# A nanobody against a PaaI family thioesterase

A phenylalanine on one of the target's helices sits where the nanobody's CDR loops converge. The target is a PaaI family thioesterase from Myxococcota, and the binder is a 125-residue VHH. All structures and binding effects described here come from computation, not measurement.

Target sequence: MWIEDMQPKMSLFRLPYSAKLVGNPDTGVLHGGAITALLDGASGAAVFASLEEFVPIATLDLRIDYLRPAEPNRDVLARAHCYKMARNVAFTRAVAYHDDESNPIAHSVGTFMISTKTGSIK

Starting nanobody: QVQLVESGGGSVQAGGSLRLSCAASGQISDLLLVGWFRQAPGKEREGVAALIPAEGKPYYADSVKGRFTVSLDNAKNTVYLQMNSLKPEDTALYYCAAASPEDFGGGYPEGMAYWGQGTQVTVSA

Here is the predicted structure of the unmutated complex.
Amino acid sequence: MWIEDMQPKMSLFRLPYSAKLVGNPDTGVLHGGAITALLDGASGAAVFASLEEFVPIATLDLRIDYLRPAEPNRDVLARAHCYKMARNVAFTRAVAYHDDESNPIAHSVGTFMISTKTGSIK
Amino acid sequence: QVQLVESGGGSVQAGGSLRLSCAASGQISDLLLVGWFRQAPGKEREGVAALIPAEGKPYYADSVKGRFTVSLDNAKNTVYLQMNSLKPEDTALYYCAAASPEDFGGGYPEGMAYWGQGTQVTVSA
């Protein structure tokens, strides 16, 4: 997995196809856990890119709608956006796809805790 | 995997400067996040400064903002921490740490998969 692009509030990750990530060896289809990890990683990166200060972040929730299986022998891209920053919480959307974001494999919506001095639990 | 080696620690008087270096065995440009943490005796480890290699934007803890500068030399595969206007409260063991894109799903600091051995910085009054 590697970074294709990073911009303020946005990340683009690539998950290379690997036989080790296959959920169904008869079809070569990736298991859903690989797509989950990709979306969570991209979403967390988008949140971090939105920060103004080096502070801890953590995933609070990630909800994923799986629309179709990833095609065998194809890389998966994930584009994530941090679309809202509150004091202690960030909100994300992401899409997983092969080559066309309008033909997605999965969508996600996420929330992330941001530890700030005003929201510190210490 | 990635191995990180810190250097440049030492003793200085308050108001002094030090520059820490973190040499990496893997390509830093492939990492999601690389940065510096510190732990003083009896205290919790805290983030100091970091950057996303793909973005190039630095991030700082409030306590060091304006005094410390993090930077990256891709050609030397090395991350630097320039520490100016040092104070006794900056005394700590300083660690270089990194996360790959696949490791960061757990967030920060829990998603930081690679850590150096640490280099000691001591600032006397």

Numbering is sequential along each chain and follows no antibody scheme. The central phenylalanine is target Phe48, flanked by the N-terminal strands (Met1 to Phe13) and by a loop (Leu51 to Pro56) that leads into a strand at Ile57. All mutations are in the nanobody, and each variant is compared with its parent, the best design up to that point.

## CDR3 and the edge of CDR1

Pro109→Leu, in CDR3, scores level with the parent. The proline only grazes target Pro56, whereas leucine rests against target Ile121. This contact near the end of the target chain brings no evident gain, and proline stays.

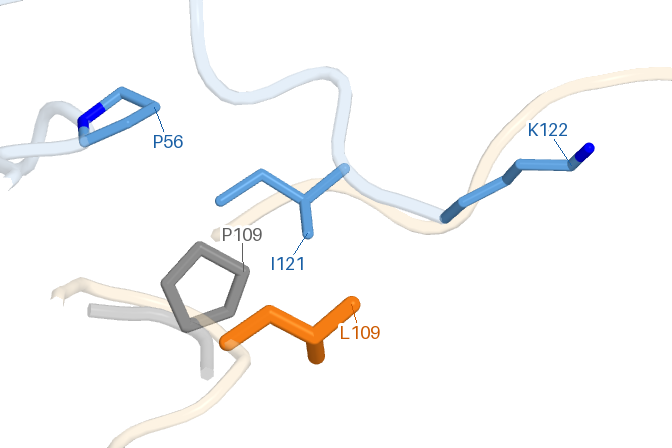
Pro109→Leu with target Pro56, Ile121 and Lys122; in close-ups the old side chain is gray, the new one orange and the target's residues blue. These views use one predicted model apiece and draw its polar contacts as dashes; the discussion ignores those that don't recur across predictions.

Glu102→Ala, also in CDR3, leaves the prediction essentially unchanged. Shortening the side chain gives up most of its contact with target Met1. Elsewhere, binder Glu46 forms a salt bridge with target Lys117, and binder Pro109 meets target Pro56. The glutamate appears dispensable, but the parent is retained.

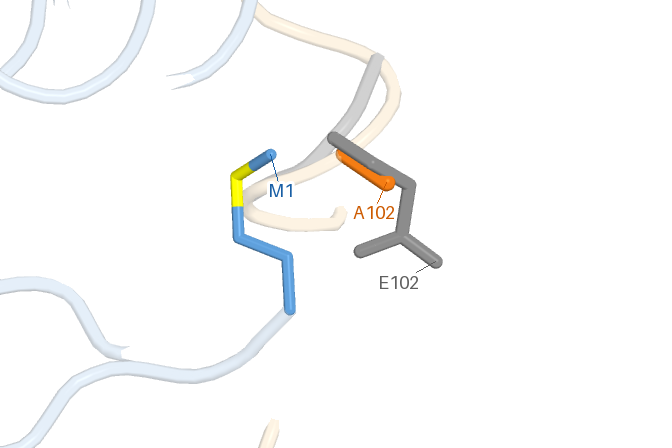
Glu102→Ala beside target Met1.

In CDR1, Leu31→Ile makes no appreciable difference in silico and is not kept. Both isomers merely brush target Ile3, so moving the branch point probably has little to act on.

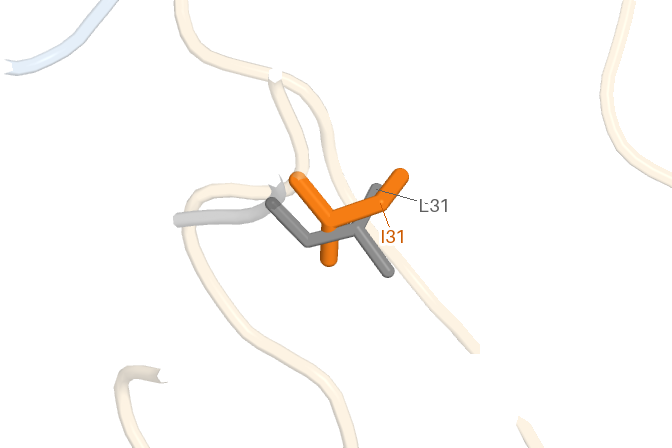
Leu31→Ile, with no target residue near enough to be drawn.

The CDR3 mutation Tyr108→Leu outperforms the parent in silico. Tyrosine lies along target Phe54, Val55 and Pro56, while leucine contacts target Phe48 and Ile57; both make a backbone-to-backbone hydrogen bond with Ile57. Binder Tyr59 and Lys65 also gain hydrogen bonds to the backbone of target Ala49 and Glu52, respectively. A smaller side chain may let the nanobody settle more comfortably against this loop. The variant becomes the parent.

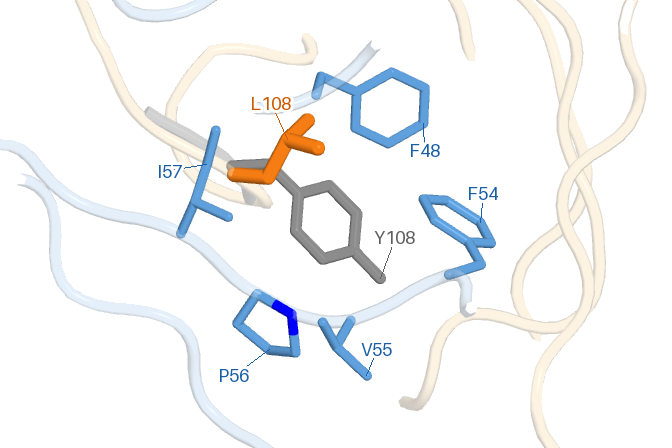
Tyr108→Leu among target Phe48, Phe54, Val55, Pro56 and Ile57.

## The central helix and its flanks

Ala50→Trp in CDR2, combined with Gly106→Thr in CDR3, scores far below the parent and is discarded. In the parent, Ala50 sits against target Phe54 and Gly106 has no stable target contact. The variant cannot be placed on the target with confidence. Tryptophan may overfill the space beside Phe54, or threonine may restrict a loop that needs glycine's flexibility; the pair does not separate these possibilities.

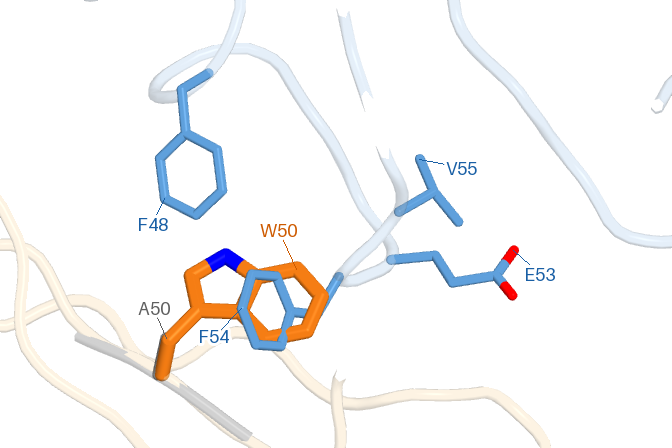
Ala50→Trp laid onto the parent's pose, with target Phe48, Glu53, Phe54 and Val55.

Glu102→Ala, now on the Leu108 parent, again comes out even. As before, alanine retains only a trace of the contact with target Met1, at no apparent cost. The parent is unchanged.

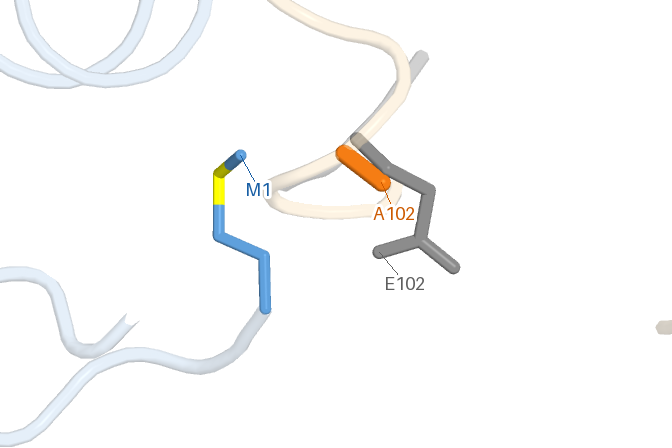
Glu102→Ala next to target Met1, in the Leu108 background.

By the model, the CDR1 variant Leu32→Phe is about as likely to bind as the parent. The ring keeps leucine's contacts with target Ile3, Phe13 and Ala45 and extends to Met6 and Phe48. However, binder Tyr59 loses contact with target Leu51, and binder Lys65 loses its hydrogen bond. Local gains may be offset by these shifts, and leucine is retained.

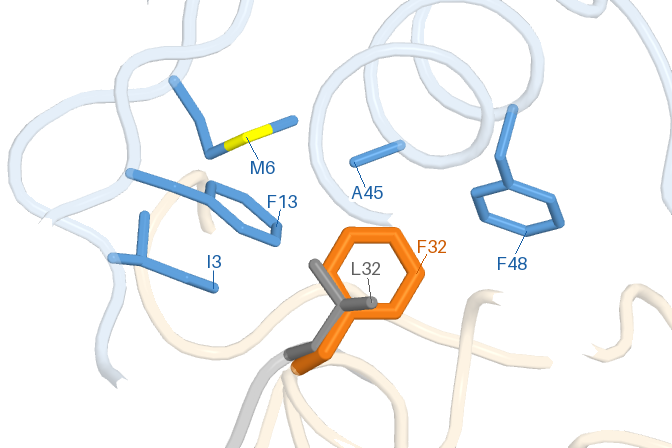
Leu32→Phe with target Ile3, Met6, Phe13, Ala45 and Phe48.

At the next position, Leu33→Met scores alongside the parent and is set aside. Methionine maintains the contact with target Phe48 and reaches Phe54, which binder Leu108 now also touches. Either aliphatic side chain seems adequate against this aromatic surface.

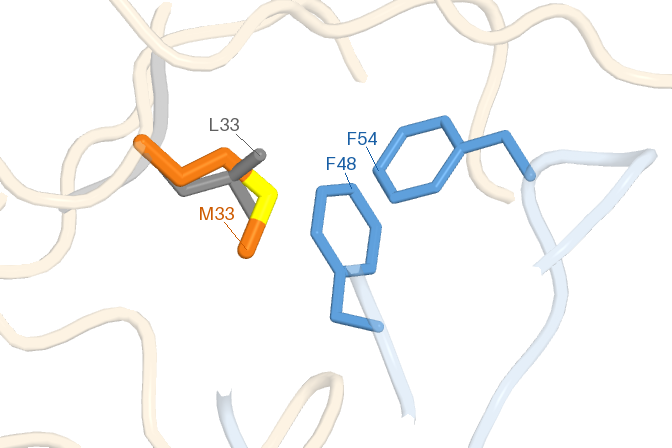
Leu33→Met beside target Phe48 and Phe54.

Glu55→Pro, in CDR2, neither gains nor loses ground in the prediction. Glutamate skims target Met6, Gln7, Pro8 and Ala49, and proline skims only Met6. Binder Lys57 and Tyr59 gain hydrogen bonds to the backbone of target Ala49 and Phe48, respectively, while that of binder Lys65 disappears. Removing the charge is apparently not enough to help, and the mutation is dropped.

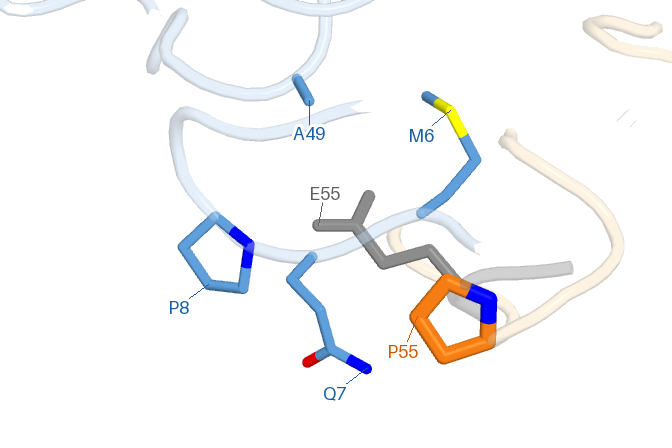
Glu55→Pro with target Met6, Gln7, Pro8 and Ala49.

In CDR3, Phe104→Tyr underperforms the parent in silico. Phenylalanine nestles against target Gly44, Ala45 and Ile57, whereas tyrosine keeps only Gly44, and the hydrogen bond from binder Lys65 is lost too. The added hydroxyl is probably a poor match for this nonpolar surface, where it would shed water without an obvious partner. Phenylalanine stays.

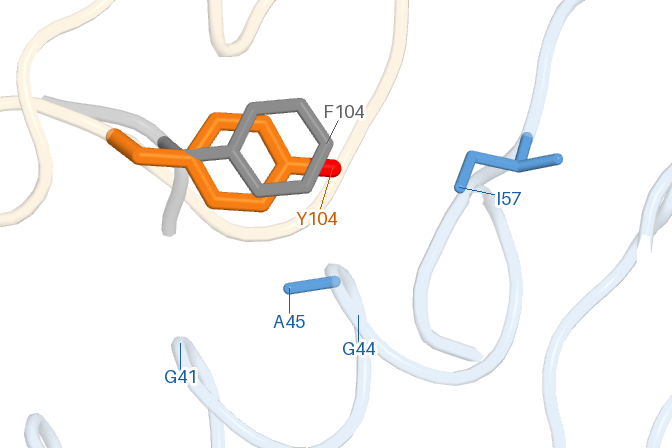
Phe104→Tyr near target Gly41, Gly44, Ala45 and Ile57.

The neighbouring mutation Gly105→Ala is neutral in the prediction and is not adopted. Glycine lies at the fringe of target Asp40 and Thr59, and alanine at the fringe of Asp40 alone. The methyl group seems to be tolerated without finding anything to fill.

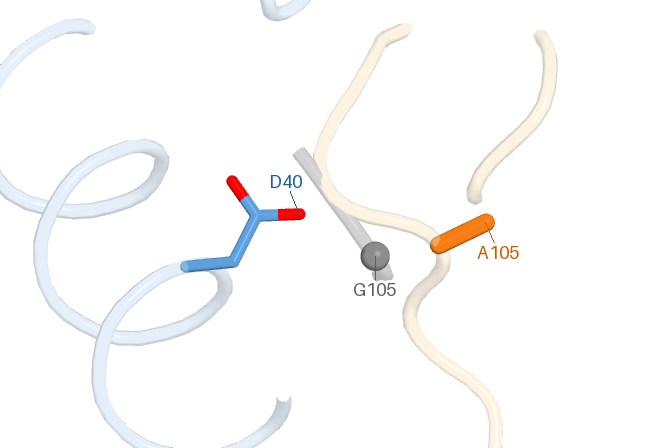
Gly105→Ala beside target Asp40.

## CDR2 and CDR3 at the target's strands

Glu55→Leu together with Glu102→Ala comes out far ahead in the prediction and becomes the parent. Leucine lies firmly against target Met6 and Gln7, which glutamate only skimmed, while Ala102 again hardly reaches target Met1. Binder Lys57 gains hydrogen bonds to the backbone of target Ala49 and Leu51, and binder Leu32 trades target Phe13 for Met6. Binder Tyr59 and Tyr60 lose their hydrogen bonds to target Ala49 and Phe54.

Because Glu102→Ala alone is neutral on the same parent, Leu55 is the likely source of the gain, although the two could cooperate. Given the neutral result with proline, what seems to count at position 55 is a nonpolar side chain long enough to cover target Met6.

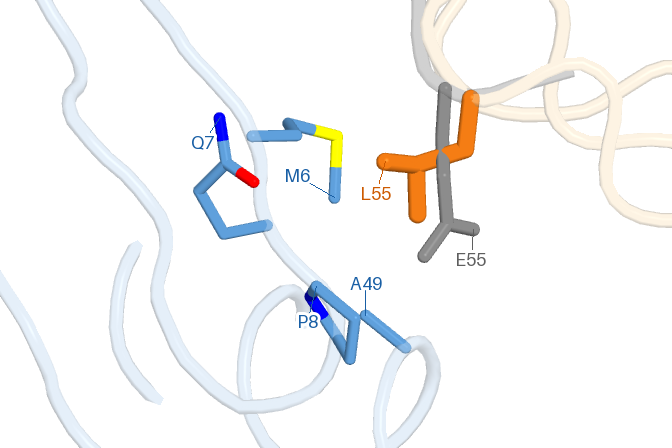
Glu55→Leu with target Met6, Gln7, Pro8 and Ala49.

Asp103→Glu, in CDR3, matches the parent in silico. Neither acid makes a lasting contact with the target, which is consistent with an extra methylene having no effect. Aspartate is kept.

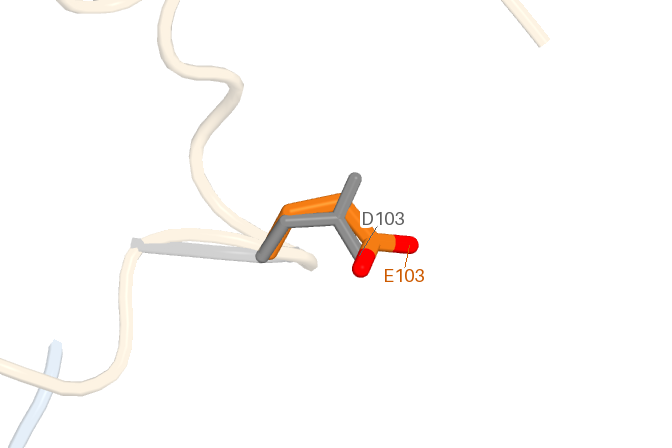
Asp103→Glu, with no target residue within drawing range.

Leu108→Gly scores above the parent and is carried forward. Position 108 gives up its contacts with target Phe48 and Ile57 and now only grazes Pro56. The backbone-to-backbone hydrogen bond with target Ile57 passes to binder Gly106, while binder Phe104 moves off target Gly44 and binder Tyr59 off target Glu52. Lost packing does not explain an improvement. Since both steps from tyrosine through leucine to glycine help, a plausible reading is that CDR3 benefits from room to arrange its backbone along the target strand.

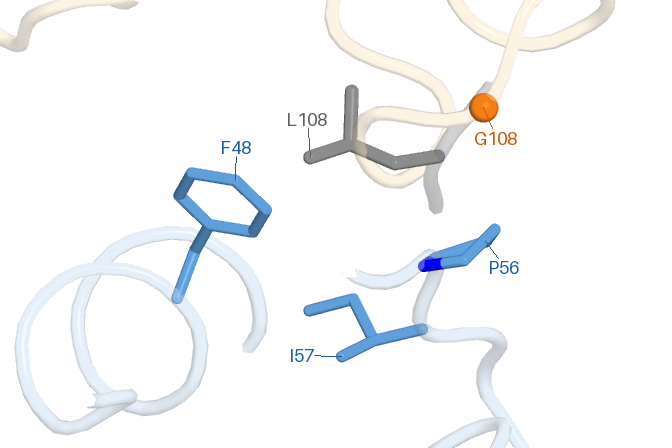
Leu108→Gly with target Phe48, Pro56 and Ile57.

With Lys57→Met in CDR2 and Gly106→Tyr in CDR3, the nanobody is far less likely to bind, by the model. Lysine forms a salt bridge with target Glu52 and hydrogen bonds to the backbone of target Ala49 and Leu51; methionine, lacking the charged amino group, makes no stable contact. Tyr106 preserves the backbone bond to target Ile57 and adds packing on Ile57 and Ala58. The lost polar network is the more visible explanation, but replacing glycine may also strain CDR3. Neither mutation is kept.

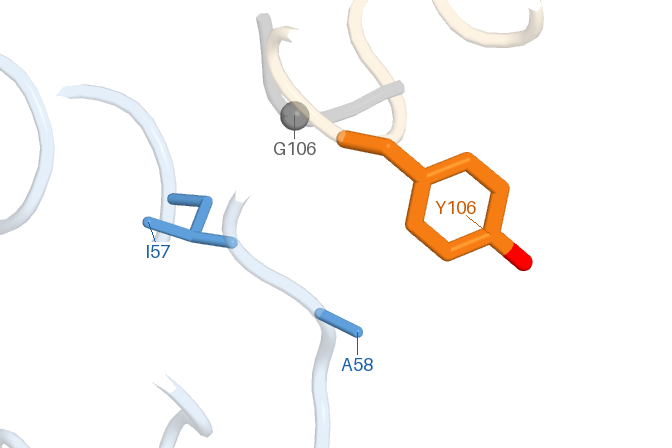
Gly106→Tyr against target Ile57 and Ala58.

The CDR3 pair Pro101→Thr and Gly108→Pro comes out behind in the prediction and is rejected. Threonine keeps proline's contacts with target Met1, Trp2, Ile3 and Phe13 and adds a hydrogen bond to the Met1 backbone. Pro108 reaches target Phe48, Phe54 and Ile121, and binder Phe104 regains target Gly44 and Ala45, but binder Gly106 loses its bond to target Ile57. Stiffening position 108 while loosening 101 may reshape the loop at a cost that extra packing cannot repay, though neither change is isolated.

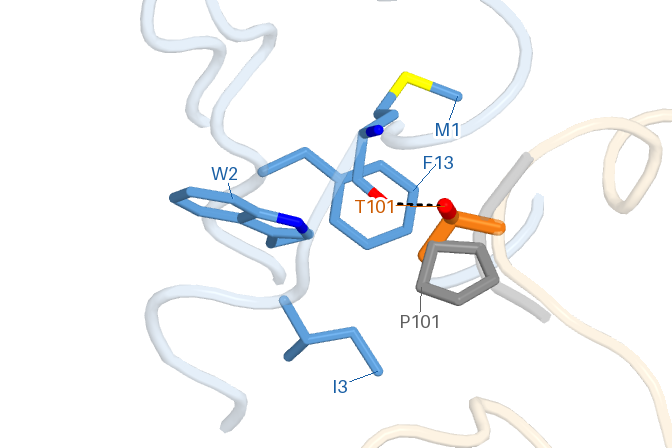
Pro101→Thr with target Met1, Trp2, Ile3 and Phe13.

## Around target Phe48

Leu31→Phe in CDR1 with Ile52→Arg in CDR2 falls far below the parent, which is retained. In the parent, Leu31 is peripheral, while Ile52 fits against target Met6, Phe48 and Ala49. The variant has no reliably predicted binding orientation. A long, charged arginine in this hydrophobic patch is the likelier cause, but a contribution from Phe31 cannot be excluded.

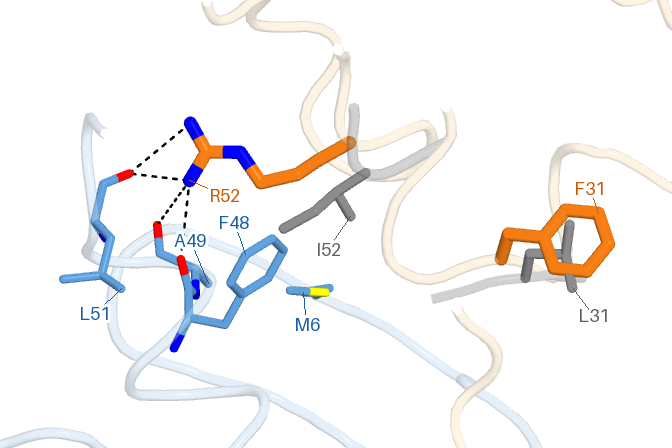
Ile52→Arg and Leu31→Phe, with target Met6, Phe48, Ala49 and Leu51.

Leu31→Phe paired with Phe104→Asp also underperforms by a wide margin in silico and is discarded. Phe31, like leucine, hardly touches target Ile3. Aspartate abandons phenylalanine's contact with target Phe48 and only brushes Gly41. Binder Ile52, Tyr59 and Pro101 lose packing on target Ala49, Phe48 and Trp2, respectively. A carboxylate on this nonpolar surface would be costly, in line with the tyrosine result, although Phe31 is never tested alone.

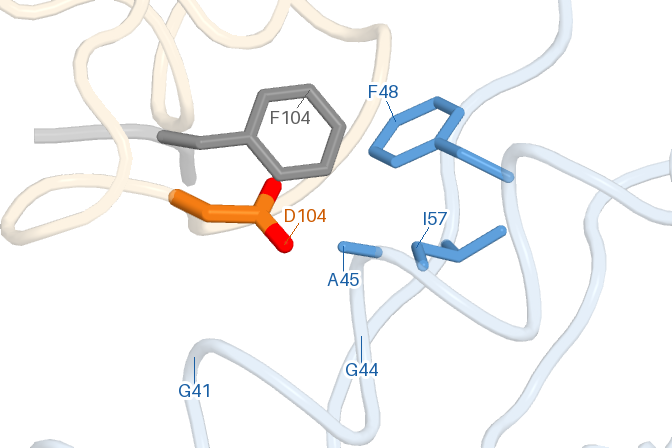
Phe104→Asp near target Gly41, Gly44, Ala45, Phe48 and Ile57.

## The resulting interface

The best design overall carries Glu55→Leu, Glu102→Ala and Tyr108→Gly, the last by way of leucine. It scores far above the starting nanobody, and its interface is predicted with confidence.

Final sequence: QVQLVESGGGSVQAGGSLRLSCAASGQISDLLLVGWFRQAPGKEREGVAALIPALGKPYYADSVKGRFTVSLDNAKNTVYLQMNSLKPEDTALYYCAAASPADFGGGGPEGMAYWGQGTQVTVSA

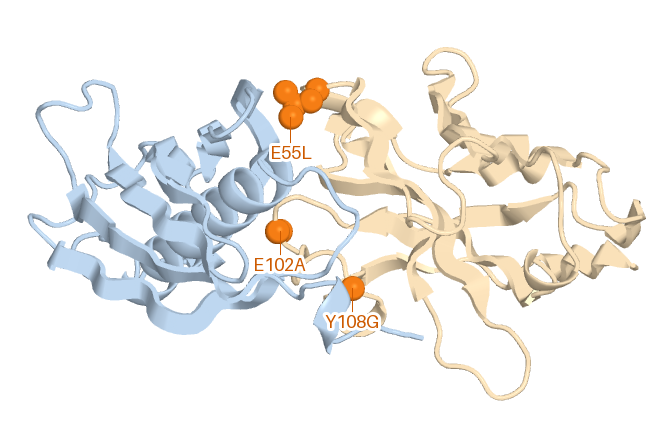
The final complex, with the target pale blue, the binder pale orange and side chains that differ from the start as orange spheres.

The predictions favor a hydrophobic collar around target Phe48, supplied by binder Leu33, Ile52, Tyr59 and Phe104, with binder Phe37 and Ala50 against target Phe54. On the N-terminal strands, they favor a leucine-like side chain at binder position 55 to cover target Met6, alongside binder Leu32 and Pro101. Polar contacts complete the modelled interface: binder Lys57 engages target Glu52 and the nearby backbone, binder Asp62 pairs with target Lys117, and binder Gly106 bonds to the backbone of target Ile57, with glycine preferred at binder position 108.

The model disfavors a hydroxyl at binder position 104. On the weaker evidence of paired mutations, it also argues against charge at 52 or 104, bulk at 50 or 106, loss of Lys57, and changes that alter the rigidity of CDR3. Extra packing alone, as at binder positions 32, 33 and 109, brings no predicted benefit.